User: The target is the energy transducer TonB from an unclassified Chryseobacterium.

Target sequence: MQKRITLFIGILINFIVFAQTPSGVWRSSVIIPEEIFQKFGFTEAQLKTDTEPQFPGGIHILRMTVADKIDLGNVKSSKDRLKTTLYFVIESDGKISDVISIGDNDDFNKEGERIIKSIKNIWTPAKLNGEPVRFIYALPLTMAFE

Starting antibody Fv: VH: QVQLQESGAEVMKPGASVKISCKATGYTDTPYTIEWVKQRPGHGLEWIGEIFPKKGFTYYNEKFKGKATFTADTSSNTAYMQLSSLTSEDSAVYYCARIDYYGEYWGQGTTLTVSS VL: DIELTQSPATLSVTPGDSVSLSCRASQSVSNELHWYQQKSHESPRLLIKYATTLVSGIPSRFSGSGSGTDFTLSINSVETEDFGMYFCQQSYSQEFTFGGGTKLEIK

Computed backbone of the complex, before any changes:
Amino acid sequence: MQKRITLFIGILINFIVFAQTPSGVWRSSVIIPEEIFQKFGFTEAQLKTDTEPQFPGGIHILRMTVADKIDLGNVKSSKDRLKTTLYFVIESDGKISDVISIGDNDDFNKEGERIIKSIKNIWTPAKLNGEPVRFIYALPLTMAFE
Amino acid sequence: QVQLQESGAEVMKPGASVKISCKATGYTDTPYTIEWVKQRPGHGLEWIGEIFPKKGFTYYNEKFKGKATFTADTSSNTAYMQLSSLTSEDSAVYYCARIDYYGEYWGQGTTLTVSS
Amino acid sequence: DIELTQSPATLSVTPGDSVSLSCRASQSVSNELHWYQQKSHESPRLLIKYATTLVSGIPSRFSGSGSGTDFTLSINSVETEDFGMYFCQQSYSQEFTFGGGTKLEIK
């Protein structure tokens, strides 16, 4: 299955990547790689929901919680910038089932995954036609050091 | 109480860079962010992004990637935003705002004028 | 990006009038819609958080309602200090956005 942002301008523009705002799948600004869909057993259609998951207090609280909990002593840093994206499934009961990260620093990836697994808060799940459904949540993390 | 003081007004030429500071007094021990917001007359408010100064985490609005760069000096309780490659479109008032678990506190704004 | 459309652009009223300001989101933002006031030459001030929660220290004549895509800020019996700009802001998506604003001015 090819996982590319596709402009609806015929097959002649298969390699042009356009940001498109379809109702559902592209509510997040973060592109989810094909390997994440495969590893979590999702299709792109399953992310076409009426609402996305909500962390208690919202994304700002989630970001603040993750940033505060990361222990930089667990990360061997030789760069002034570290970047990862954390992918995790929010199940229909609001629990996180698993976490996969993609980034250039293995220690930073492992630390991000540890923190997500440690967060016990129950999410408001995604909904489709009034029913809770599972969803892939993507959380980018960028750390800039001086 | 937490108070934010931004650096003074700036007049810059196109193509230059500028660094706006946001100094906090009334420190607290709670996790917090510094948000950066742009306001042009008649154009409303635009969220530029945020920094979590304690650990240096940043998030940028896609529209401002490559334009804005956030840094912080926790020893002086000061956050910074650098704007690069200035154009007349960058002429605006720039606000910093601190958000923590207890409240939201705004700086007074920094007026930037970019003209030849 | 989630677009927030505020209406009307300008609202001219007499002190003592009651008014409602509208904010519409291009997609659901659940309850993650916040209201700000900005008086001339001042920084924005948070009035209502999470659609309906009045911020401590804000007069009770302000109230918020709505969820999903349609939100309303209500001011019961406008006072002279209430004139200025009002913005909605969403925190539902990872990139926060503001509405274009409603100017509340004296008739």
């Amino acid at each position: 299955m090819q996982k590319r942002i596709t402009l609806f301008i015929g097959i002649l523009i298969n390699f042009i990547v356009f940001a498109q705002t379809p109702s559902g799948v592209w509510r997040s600004s973060v592109i989810i790689p094909e390997e994440i869909f495969q590893k979590f057993g999702f299709t792109e259609a399953q992310l076409k929901t009426d609402t996305e998951p909500q962390f208690p207090g919202g994304i700002h609280i989630l970001r603040m919680t993750v940033a505060d909990k990361i222990d930089l002593g667990n990360v061997k840093s030789s760069k002034d910038r570290l970047k990862t994206t954390l992918y995790f499934v929010i199940e229909s009961d609001g629990k996180i089932s698993d976490v996969i990260s993609i980034g250039d620093n293995d220690d930073f990836n492992k630390e991000g995954e540890r923190i997500i697994k440690s967060i016990k808060n129950i999410w408001t799940p995604a909904k489709l036609n009034g029913e809770p459904v599972r969803f892939i949540y993507a959380l980018p993390l960028t750390m800039a050091f001086e | 109480q937490v108070q934010l003081q931004e650096s003074g007004a700036e007049v810059m030429k196109p193509g230059a860079s500028v660094k706006i500071s946001c100094k906090a007094t009334g420190y607290t021990d709670t996790p917090y962010t510094i948000e950066w917001v742009k306001q042009r007359p008649g154009h409303g408010l635009e969220w530029i992004g945020e920094i979590f100064p304690k650990k240096g985490f940043t998030y940028y609005n896609e529209k401002f990637k490559g334009k804005a760069t956030f840094t912080a000096d926790t020893s002086s309780n000061t956050a910074y935003m650098q704007l690069s490659s200035l154009t007349s479109e960058d002429s605006a008032v720039y606000y910093c705002a601190r958000i923590d678990y207890y409240g939201e506190y705004w700086g007074q704004g920094t007026t930037l004028t970019v003209s030849s | 990006d989630i677009e927030l459309t505020q209406s009307p652009a300008t609202l001219s009223v007499t002190p003592g009038d009651s008014v409602s300001l509208s904010c519409r989101a291009s997609q659901s933002v659940s309850n993650e819609l916040h209201w700000y006031q900005q008086k001339s030459h001042e920084s924005p001030r948070l009035l209502i958080k999470y659609a309906t929660t009045l911020v401590s220290g804000i007069p009770s004549r302000f109230s918020g309602s709505g969820s999903g895509t349609d939100f309303t800020l209500s001011i019961n019996s406008v006072e002279t200090e209430d004139f200025g700009m009002y913005f909605c802001q969403q925190s539902y998506s990872q990139e926060f956005t503001f509405g274009g604003g409603t100017k509340l001015e004296i008739k």

Expert: All structures here are computer models, and the binding effects are predicted from them rather than measured.

User: Numbering each chain sequentially, what does heavy T58V do?

Expert: Heavy T58, in CDR-H2, forms a backbone-to-backbone hydrogen bond with target T142. Predicted binding is improved, and this candidate becomes the parent sequence. Valine keeps the bond and also rests against T142, so added nonpolar contact may explain the gain.

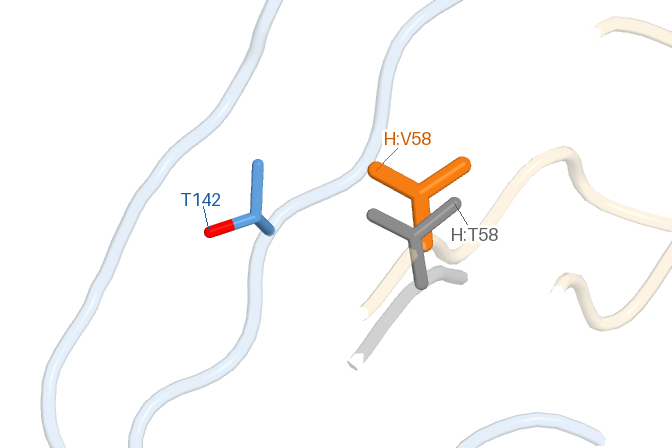
Heavy T58V beside target T142, with the old side chain gray, the new one orange and target residues blue. Here and below, any dashes link polar atoms that lie close in one sampled model; the text follows the consensus of the predictions, so the two can differ.

User: What about heavy Y102S?

Expert: This CDR-H3 tyrosine has no lasting target contact. Predicted binding is unchanged, so the parent sequence stays. The pose shifts, but serine likewise leaves the target alone.

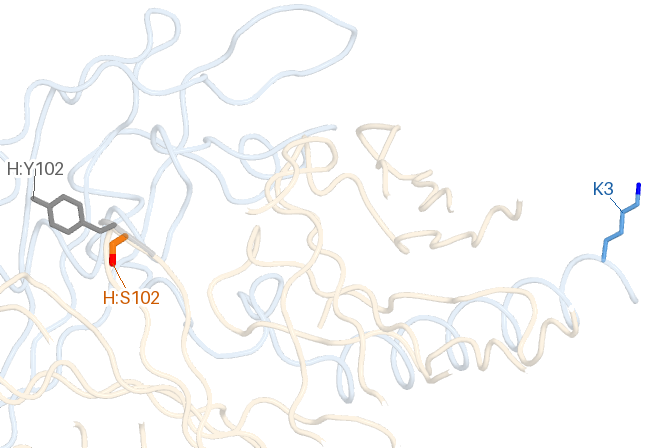
Heavy Y102S, shown with target K3.

User: And heavy F52M?

Expert: Heavy F52, in CDR-H2, lies against M64, A67 and D68 of a target helix. Predicted affinity decreases sharply. Methionine meets target R63, M64 and A67 in an altered pose, and its flexible chain may brace the helix less well.

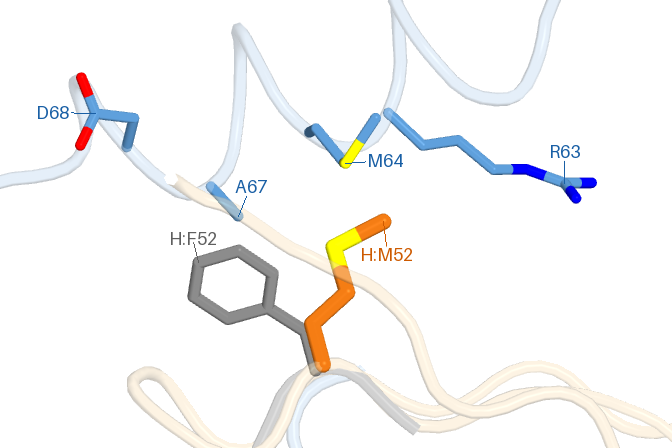
Heavy F52M with target R63, M64, A67 and D68.

User: How does light Y92N fare?

Expert: Light Y92, in CDR-L3, leans on target Q54. The modelled interaction gets weaker. The binder repositions and asparagine only grazes target R63, suggesting that it is too small to replace the ring's packing.

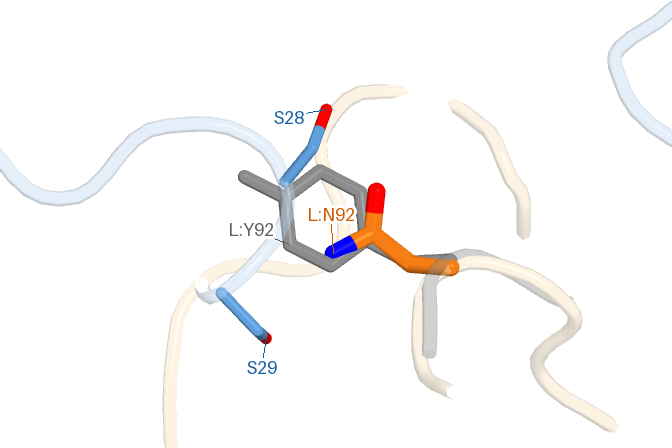
Light Y92N with target S28 and S29, the old binder overlaid on the new pose.

User: What happens with heavy F52W?

Expert: This replaces the same ring that contacts target M64, A67 and D68. The candidate underperforms badly in silico. No reliable pose emerges, so crowding by the larger indole is only a guess.

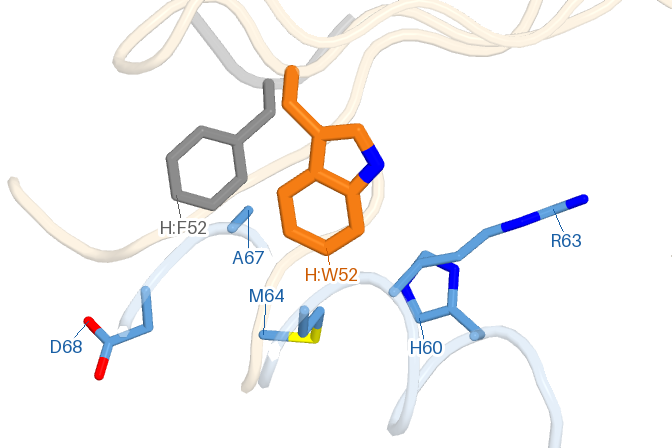
Heavy F52W with target H60, R63, M64, A67 and D68.

User: And heavy Y59F?

Expert: Heavy Y59, in CDR-H2, lies along target R63 and hydrogen-bonds to it. Predicted affinity holds about level, and tyrosine stays. In a shifted pose, phenylalanine contacts target R63 and P140 without that bond, so the hydroxyl appears dispensable.

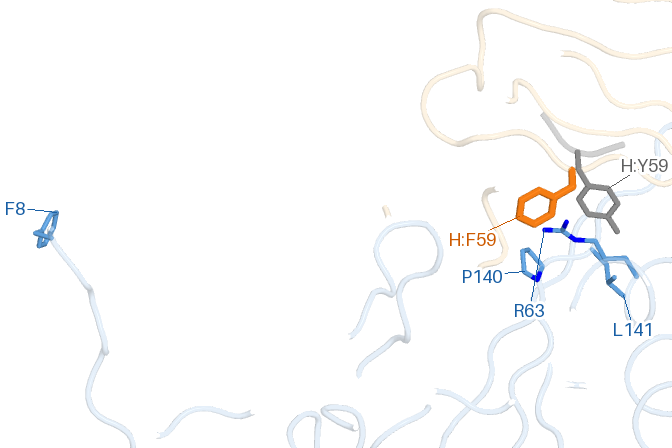
Heavy Y59F with target F8, R63, P140 and L141.

User: What does heavy F52L do?

Expert: The parent sequence still has phenylalanine against target M64, A67 and D68. Predicted binding is essentially unchanged, and the mutation is not adopted. Leucine touches target R63 and M64. Taken with methionine and tryptophan, this suggests that hydrophobic shape and size matter more than aromaticity.

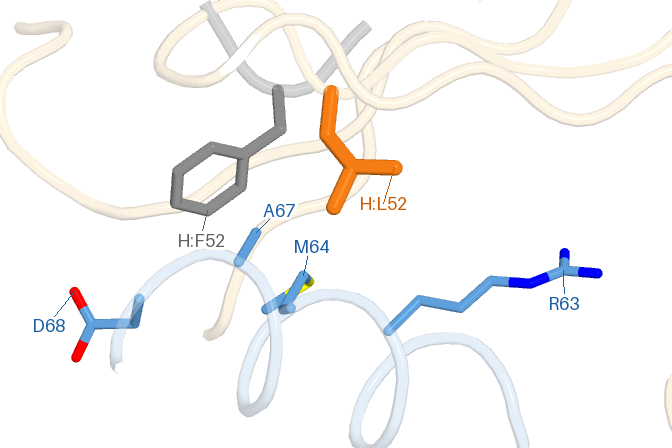
Heavy F52L with target R63, M64, A67 and D68.

User: How about light F96L?

Expert: Light F96, in CDR-L3, has no consistent target contact in the parent sequence. Predicted binding is much weaker. The pose changes, leucine meets target I9, and light Y92 loses its packing against target Q54. The ring may support the binding loops, though the contacts do not establish this.

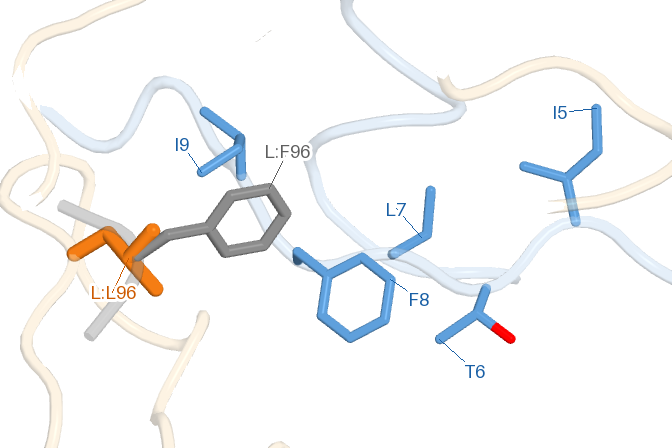
Light F96L with target I5, T6, L7, F8 and I9.

User: And light E32Y?

Expert: Light E32, in CDR-L1, only brushes target Q54 and G58. Predicted affinity increases, and the mutation joins heavy T58V in the parent sequence. Tyrosine covers target Q54, G57 and G58 and hydrogen-bonds to the backbone of target F55. Glycines leave the backbone exposed, which probably suits a flat ring better than a carboxylate.

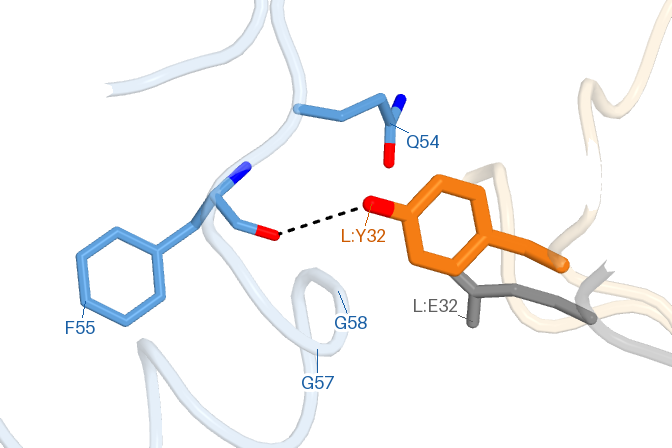
Light E32Y with target Q54, F55, G57 and G58.

User: What comes of light E95V?

Expert: This CDR-L3 glutamate makes no persistent contact with the target. The modelled interaction stays about the same, so glutamate remains. Valine just skims target S29, probably too lightly to matter.

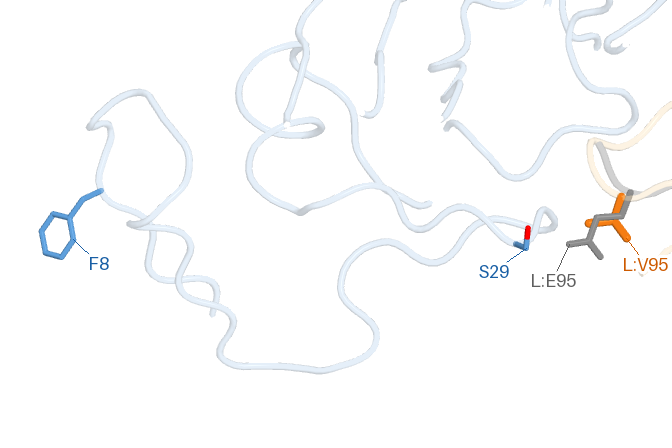
Light E95V with target F8 and S29.

User: What about light S91R?

Expert: Light S91, in CDR-L3, makes glancing contact with target I59. This candidate outperforms the parent sequence in silico and replaces it. Arginine is only marginally in touch with target I59 and H60, so the contacts leave the gain unexplained.

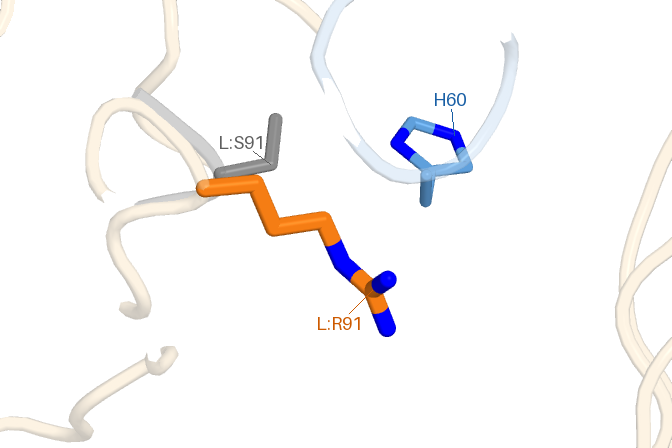
Light S91R with target H60.

User: And heavy Y32V?

Expert: Heavy Y32, in CDR-H1, scarcely reaches target M64. Predicted binding is reduced. Valine settles against M64, but heavy T33 loses that contact and heavy P31 loses target D68. Despite new contacts elsewhere, disturbing these neighbours may cost more than valine adds.

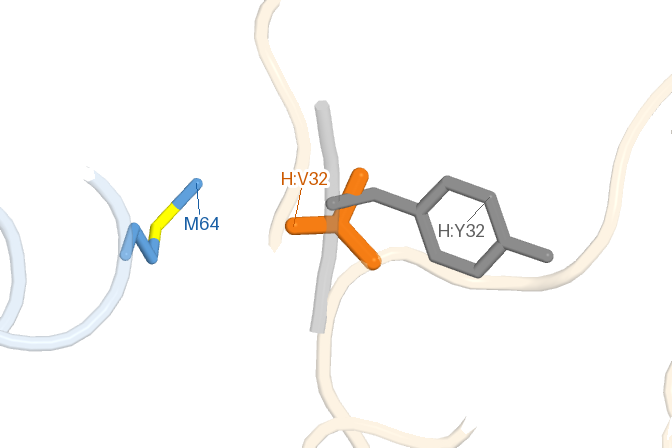
Heavy Y32V with target M64.

User: How does light Q94E do?

Expert: Light Q94, in CDR-L3, sits against target I59, hydrogen-bonds to the backbone of target A138, and uses its own backbone to bond with target R63. Predicted affinity decreases. Glutamate keeps the I59 and R63 contacts and gains a salt bridge to target R27, but loses the A138 bond. Its side chain cannot donate a hydrogen bond as glutamine's can, which may outweigh the new charge pair.

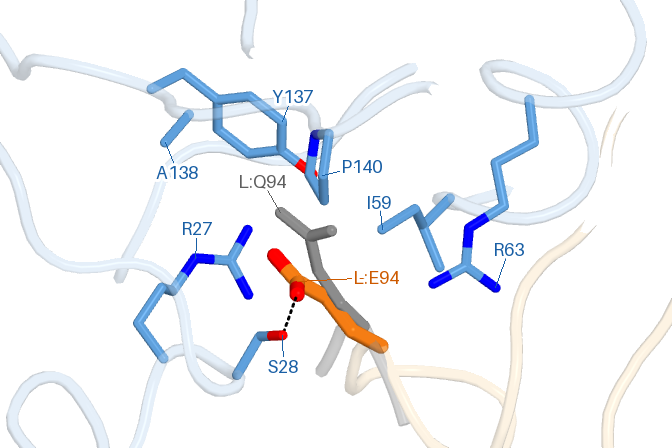
Light Q94E with target residues including R27, I59, R63 and A138.

User: And light Y32F?

Expert: In the current parent sequence, light Y32 lies over target Q54, G57 and G58. Predicted binding is about the same, and tyrosine is retained. Phenylalanine covers the same residues, suggesting that the advantage over glutamate comes from the ring rather than the hydroxyl.

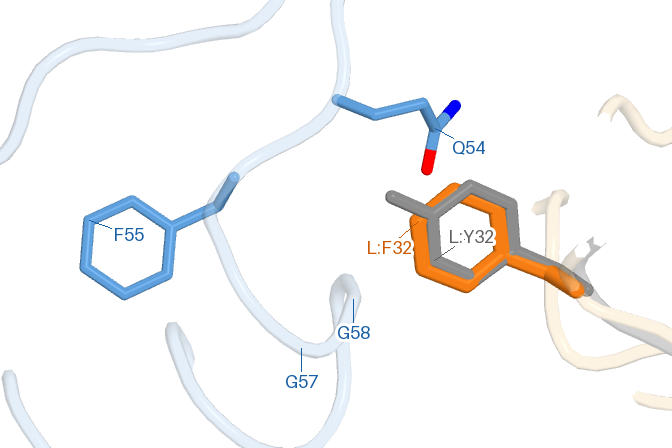
Light Y32F with target Q54, F55, G57 and G58.

User: Which candidate is best overall?

Expert: It is heavy T58V + light E32Y + light S91R, whose predicted binding is far stronger than the starting antibody's, with a confidently modelled interface.

Final sequence: VH: QVQLQESGAEVMKPGASVKISCKATGYTDTPYTIEWVKQRPGHGLEWIGEIFPKKGFVYYNEKFKGKATFTADTSSNTAYMQLSSLTSEDSAVYYCARIDYYGEYWGQGTTLTVSS VL: DIELTQSPATLSVTPGDSVSLSCRASQSVSNYLHWYQQKSHESPRLLIKYATTLVSGIPSRFSGSGSGTDFTLSINSVETEDFGMYFCQQRYSQEFTFGGGTKLEIK

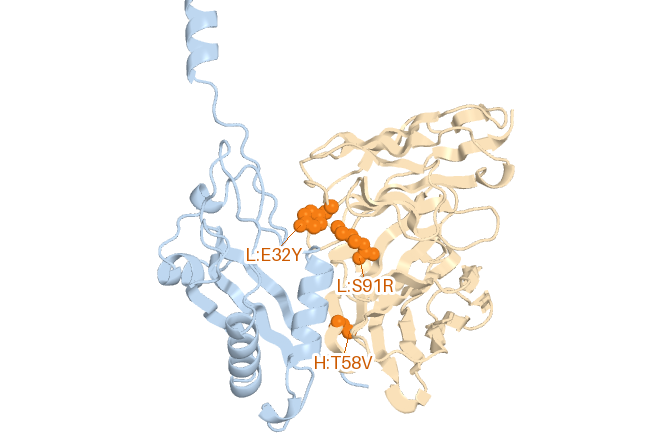
The whole final complex, with the target pale blue, the binder pale orange and the mutated side chains as orange spheres.

User: What does this target want from a binder?

Expert: The predictions favor phenylalanine or leucine at heavy 52 against the target helix, valine at heavy 58 beside target T142, and tyrosine or phenylalanine at heavy 59. On the light chain, they favor an aromatic ring at 32 over target G57 and G58, tyrosine at 92 and glutamine at 94. Light R91 and F96 are also preferred, for less clear reasons.

Other modelled anchors are untested by mutation. Heavy E50 forms a salt bridge with target R63, heavy K55 bonds to the target backbone at the helix end, and heavy F57 fills a hydrophobic patch including target I70, F108 and M143.

The predictions argue most strongly against methionine or tryptophan at heavy 52 and leucine at light 96. They also disfavor light Y92N, heavy Y32V and light Q94E, so a new contact, even a salt bridge, needs weighing against the packing and hydrogen bonds it displaces.